User: A lone glutamate supplies the only charged side chain at this site on a phage tail assembly protein from Bacillales. I have a 64-residue helical minibinder to set against it.

Target, possibly one domain of the protein: MTENKNIFKLSKSVNFDGKEYTELTLAFGELTGSDILAAEAQYLGTGGQPTVLETSKRFQAITAAKVAKVPVELIYQLSAKDFSKITMQVQNFLLA

Starting binder: SNLSPAERAEYERLLAELAHTEAIIRKLEAMREAQGGLTPNQASIYRKLIRYYRQLEREIAQYQ

Predicted starting complex, target first:
Amino acid sequence: MTENKNIFKLSKSVNFDGKEYTELTLAFGELTGSDILAAEAQYLGTGGQPTVLETSKRFQAITAAKVAKVPVELIYQLSAKDFSKITMQVQNFLLA
Amino acid sequence: SNLSPAERAEYERLLAELAHTEAIIRKLEAMREAQGGLTPNQASIYRKLIRYYRQLEREIAQYQ
């Protein structure tokens, strides 16, 4: 596969740490069990409540950050539309 | 029904969480019907969601 089918184009760009982001790369196939464990640890360490992690928007955002290799703070700065779309992709991945 | 502002906020949060949880339960039930069962991963999540849904119902009942 030479075409990058994992590109998530933002409907509204985000400026983060002096860089403009117009897209994120969501290579779910590269995600490892270690990445999921790190996302869980981060979720709990930042005050995540007891819940079903797979359906938590906060956990999904942390997981999206791991997939895209960006800080979660960038994910929180996405437009509500882009945030909803990206966390839904993560949810679908986790529910597979 | 005579809730403080803090109690009202928590009640509304619980109701929103219950609705969110129910929507995903319904999604998994539709998937079960369409695919003739749930995968082991989906079944695990489904059981966790059912337990969580019942927990939310109990917490909501404290406000009634």

How do they meet?

Reply: The binder's two helices face that glutamate, Glu54, along with the target's neighboring Thr55, its loop from Gln49 to Val52, and its C-terminal stretch from Gln91 to Ala96. Every structure and binding verdict here comes from computation rather than experiment.

User: What do E17P and Q42N do?

Reply: Together they are computed to be strongly unfavorable, and the design has no reliable pose. Originally, binder Glu17 grazes target Thr51, and binder Gln42 hydrogen-bonds to target Leu95's backbone. Proline could distort the first helix, or asparagine could fall short.

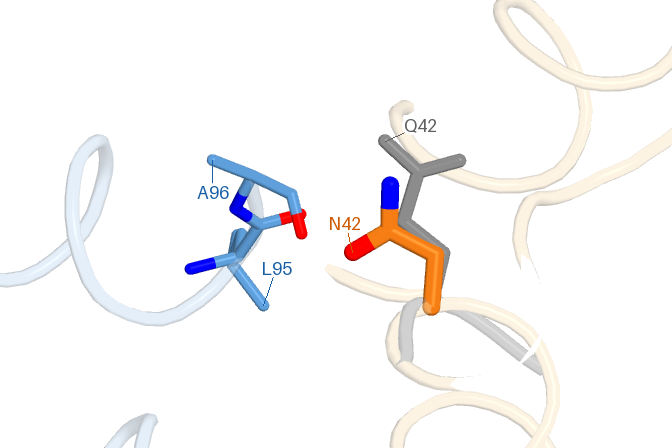
Q42N near target Leu95 and Ala96, overlaid on the earlier pose, with the old side chain gray, the new one orange and target residues blue. Only one of the repeated predictions is pictured each time, with dashes for its possible hydrogen bonds; the discussion ignores those that don't recur across predictions.

User: And K27R with L49F?

Reply: This pair is also computed to be very unfavorable. Binder Lys27 only brushes the target's Met88, Gln91 and Asn92, while binder Leu49 rests against its Val52 and Thr55. A ring may crowd that spot, but no dependable pose emerges to show it.

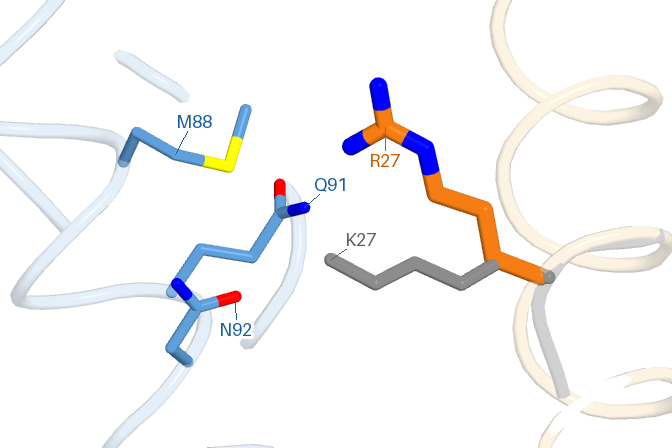
K27R beside target Met88, Gln91 and Asn92, overlaid on the earlier pose.

User: How about I45F and K48R?

Reply: The computed effect is heavily unfavorable. Binder Ile45 lies against target Glu54 and Leu95, and binder Lys48 touches target Val52 and forms a salt bridge with Glu54. Arginine keeps the charge, so I suspect the ring's bulk, though the placement is too uncertain to tell.

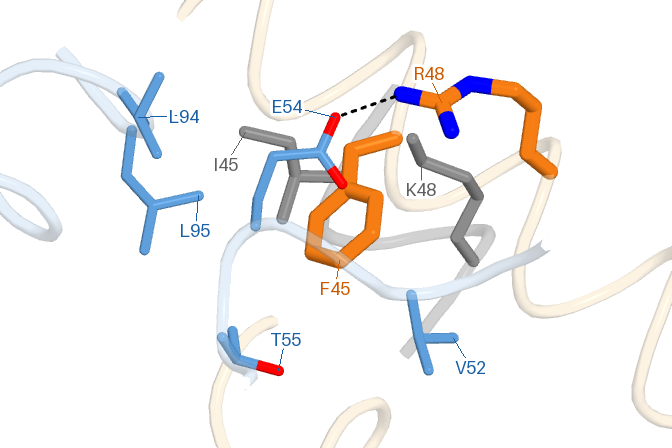
I45F and K48R with target Val52, Glu54, Thr55, Leu94 and Leu95.

User: What of N41Y, Q42F, I45V and L49F?

Reply: That design is computed to be far less favorable, with no trustworthy pose. Binder Asn41 normally hydrogen-bonds to the backbone of target Leu94 and Ala96. These edits remove both its amide and Gln42's while reshaping two packing residues, so the cause is unresolved.

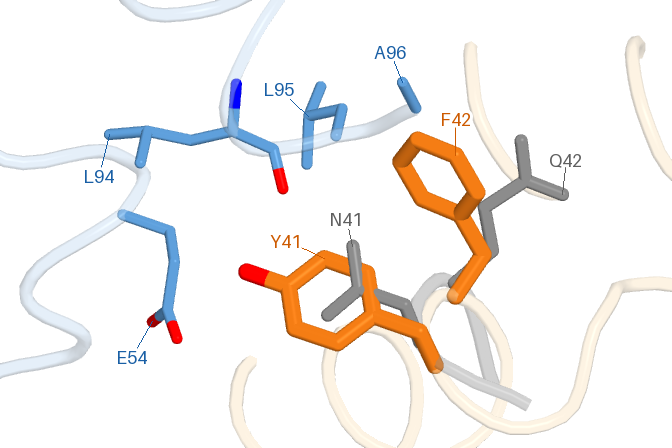
N41Y and Q42F near target Glu54, Leu94, Leu95 and Ala96, overlaid on the earlier pose.

User: And K27Y, N41M, Q42Y and I45Y?

Reply: They are computed to be sharply unfavorable, again without a clear binding position. The same amides disappear, and a large ring replaces binder Ile45. The target's exposed backbone may need compact polar partners more than extra bulk.

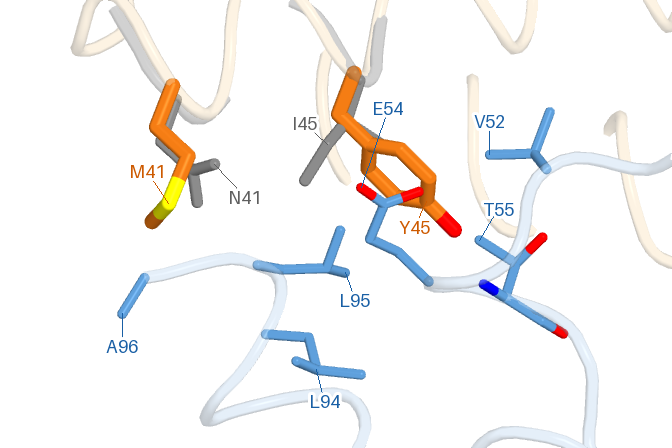
I45Y and N41M near target Val52, Glu54, Thr55 and Leu94 to Ala96, overlaid on the earlier pose.

User: What does H20V do alone?

Reply: It is computed to be unfavorable. Binder His20 hydrogen-bonds to the backbone of target Thr55, which valine's side chain cannot do. That may be why the pose becomes uncertain.

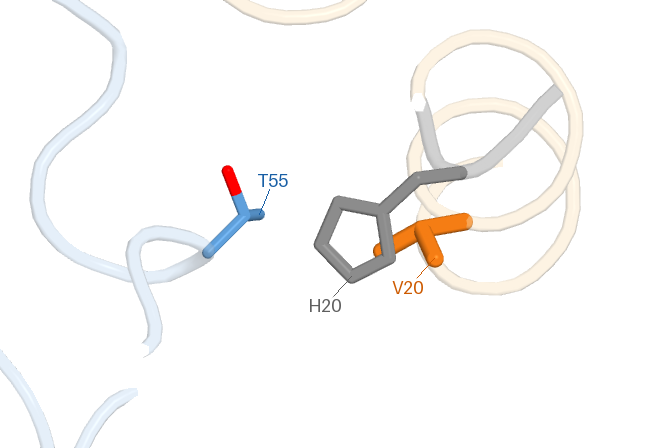
H20V beside target Thr55.

User: And E17G?

Reply: Glycine is computed to be unfavorable too, leaving no convincing pose. Binder Glu17's faint contact with target Thr51 explains little, although glycine may loosen the helix. The starting design remains the current lead.

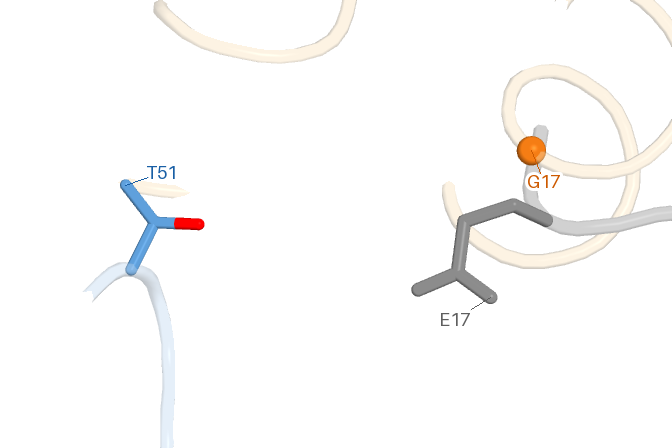
E17G beside target Thr51.

User: What about I24F with Y52R?

Reply: This pair is computed to be strongly favorable and becomes the current lead. Binder Phe24 keeps isoleucine's contacts with target Thr55 and Gln91 and also reaches Leu95, plausibly burying more nonpolar surface. Binder Arg52 retains tyrosine's contact with target Val52 but drops Thr51, and binder His20 now packs against Thr55. This comparison alone cannot divide the credit.

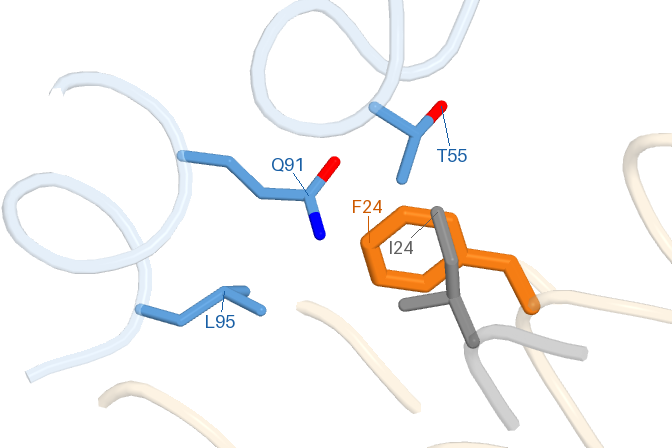
I24F among target Thr55, Gln91 and Leu95.

User: How does K48H fare on that lead?

Reply: It is computed to be very unfavorable. Shorter and mostly neutral, histidine loses lysine's salt bridge with target Glu54 and only skims Val52. Binder His20 also stops packing against target Thr55. Position 48 appears to need reach and positive charge.

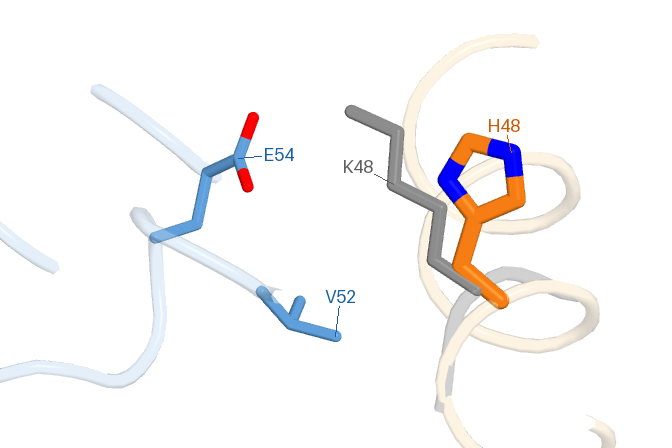
K48H near target Val52 and Glu54.

User: And Q42L?

Reply: Leucine there is computed to be highly unfavorable, and the pose is no longer reliable. It approaches glutamine in size but cannot hydrogen-bond to target Leu95's backbone, suggesting that the amide matters.

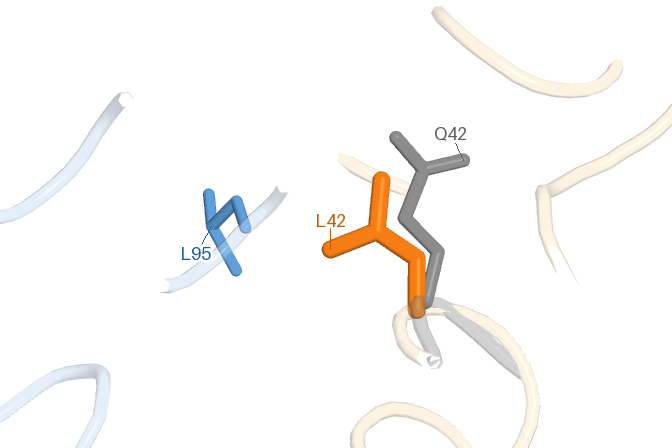
Q42L beside target Leu95, overlaid on the earlier pose.

User: What if F24I restores the isoleucine?

Reply: The reversal is computed to be strongly unfavorable. With binder Arg52 still present but no ring spanning target Thr55, Gln91 and Leu95, no firm pose remains. Y52R alone therefore does not deliver the earlier gain.

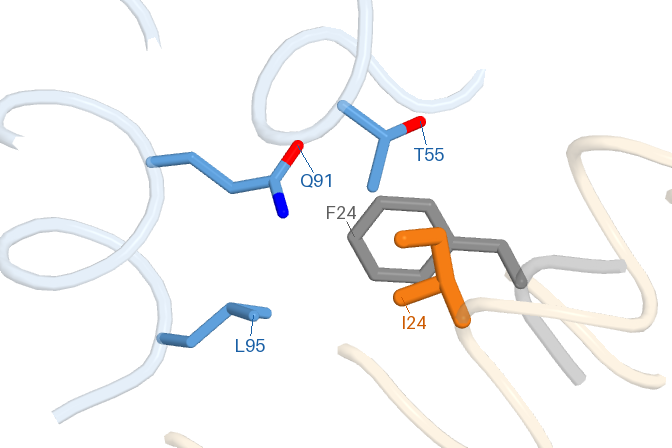
F24I among target Thr55, Gln91 and Leu95.

User: What does R13Y do?

Reply: It is computed to be favorable, and joins the current lead. Arginine hardly reaches target Gln49, whereas tyrosine lies against it. Binder His20 gains a hydrogen bond to target Thr55, and binder Arg52 one to target Pro50's backbone, so the ring may help seat the loop.

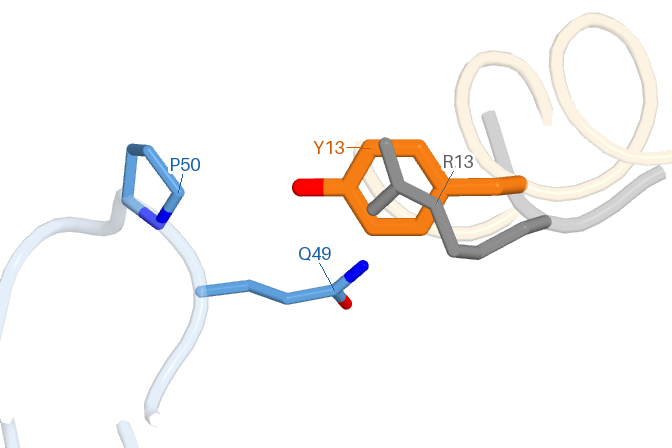
R13Y near target Gln49 and Pro50.

User: And E17D?

Reply: The shorter acid is computed to be unfavorable. In the current lead, binder Glu17 hydrogen-bonds to target Thr51, but aspartate makes no lasting contact. Tyr13's packing and both newly gained hydrogen bonds vanish too, suggesting these contacts support one another.

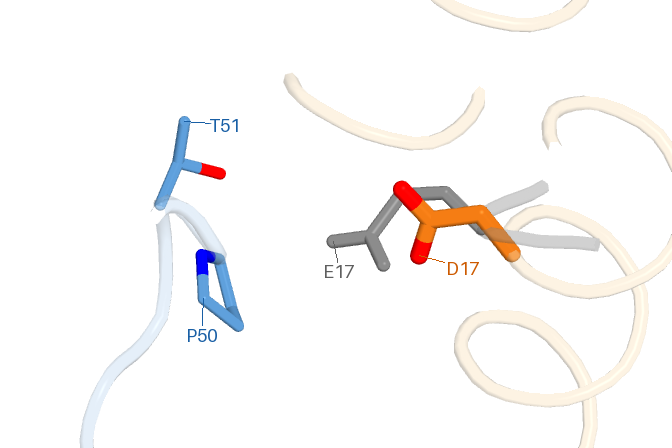
E17D near target Pro50 and Thr51.

User: What about K48R by itself?

Reply: Alone it is computed to be favorable, and is carried forward. The salt bridge with target Glu54 persists, though binder residues 48 and 52 both stop packing against target Val52. Arginine's broad charged group may suit the glutamate better, but the contacts show no obvious gain. This points to I45F as the likelier problem in their earlier pairing.

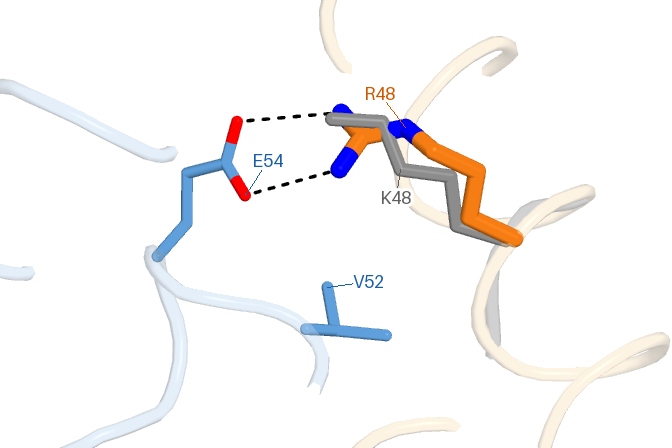
K48R near target Val52 and Glu54.

User: How do E17D, H20N, S44D and R54P do together?

Reply: The combination is computed to be favorable and becomes the current lead. Binder Asp17 now holds the hydrogen bond to target Thr51, so its earlier loss depends on context. Binder Asn20 keeps histidine's hydrogen bonds to target Thr55, backbone included, without the packing. Binder positions 44 and 54 have no steady target contact before or after.

Elsewhere, the binder's Tyr13, Arg48 and Leu49 gain packing against the target's Pro50, Val52 and Thr55, respectively. The helices may sit more snugly, but no single edit can be credited.

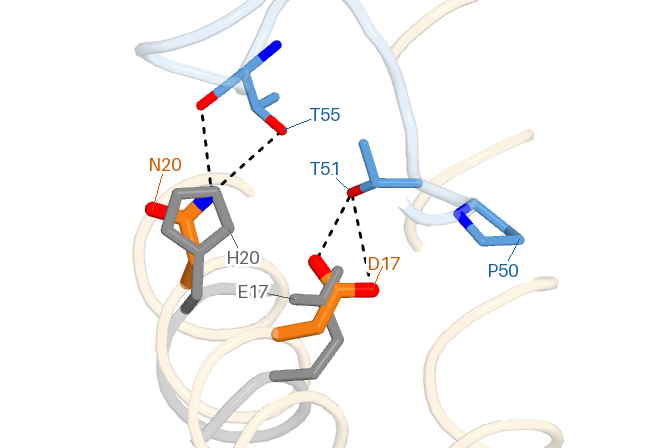
H20N and E17D with target Pro50, Thr51 and Thr55.

User: And Y13R, F24T, R52Y and P54R?

Reply: That set is computed to be heavily unfavorable. Binder Arg13 loses tyrosine's hold on target Gln49 and Pro50, and Thr24 keeps only target Thr55. Binder Tyr52 touches target Thr51 but lacks arginine's bond to Pro50's backbone, while binder position 54 stays out of contact.

Hydrogen bonds from the binder's Asp17, Asn20 and Thr39 to the target's Thr51, Thr55 and Ala96 also go, although binder Lys27 gains one to target Asn92. Losing the rings at 13 and 24 probably contributes.

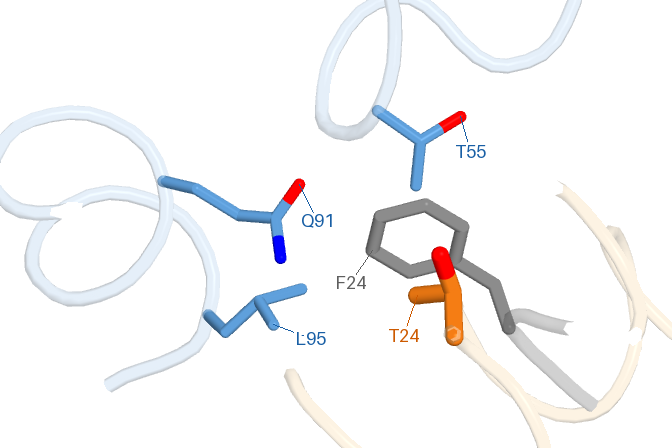
F24T among target Thr55, Gln91 and Leu95.

User: What does N41L do?

Reply: It is computed to be strongly unfavorable. Asparagine's bonds to the backbone of target Leu94 and Ala96 give way to a glancing contact with Leu94. Binder Thr39 and Gln42 lose their bond and packing, respectively, with Ala96, although binder Glu10 gains a hydrogen bond to target Gln49. The amide seems to secure the target's tail.

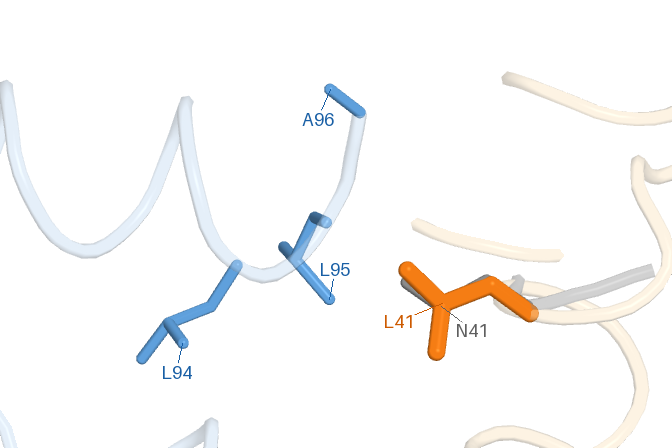
N41L near target Leu94, Leu95 and Ala96.

User: Which design is best overall?

Reply: The current lead, carrying R13Y, E17D, H20N, I24F, S44D, K48R, Y52R and R54P. It is computed to be far more favorable than the start, with a confidently predicted interface.

Its sequence: SNLSPAERAEYEYLLADLANTEAFIRKLEAMREAQGGLTPNQADIYRRLIRRYPQLEREIAQYQ

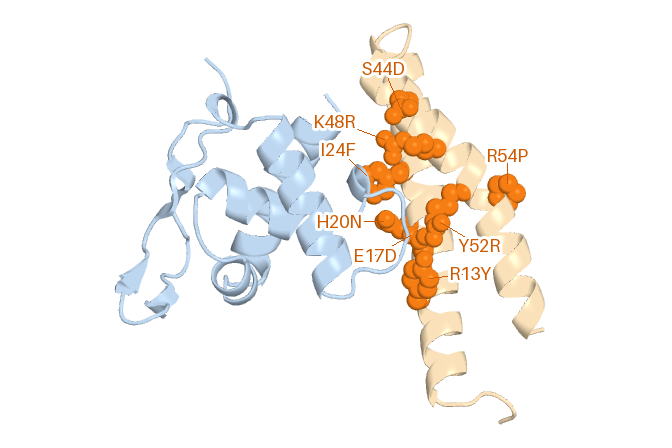
The whole final complex, with the target pale blue, the binder pale orange and side chains that differ from the start as orange spheres.

User: So what does this target want from a binder?

Reply: The predictions favor aromatic rings at binder positions 13 and 24: tyrosine against target Gln49 and Pro50, and phenylalanine across Thr55, Gln91 and Leu95. They favor amides at 41 and 42 for the backbone of the target's tail, and a long cation at 48, preferably arginine, for target Glu54.

Polar side chains at binder positions 17, 20 and 52 pair with the target's Thr51, Thr55 and Pro50 backbone, with the best acid at 17 depending on the surrounding edits. Binder Ile45 and Leu49 supply aliphatic packing. Rings there appear only in unfavorable combinations, so that warning is tentative.

The predictions argue most clearly against nonpolar replacements at 20, 41 or 42, histidine at 48, glycine at 17 and a smaller side chain at 24.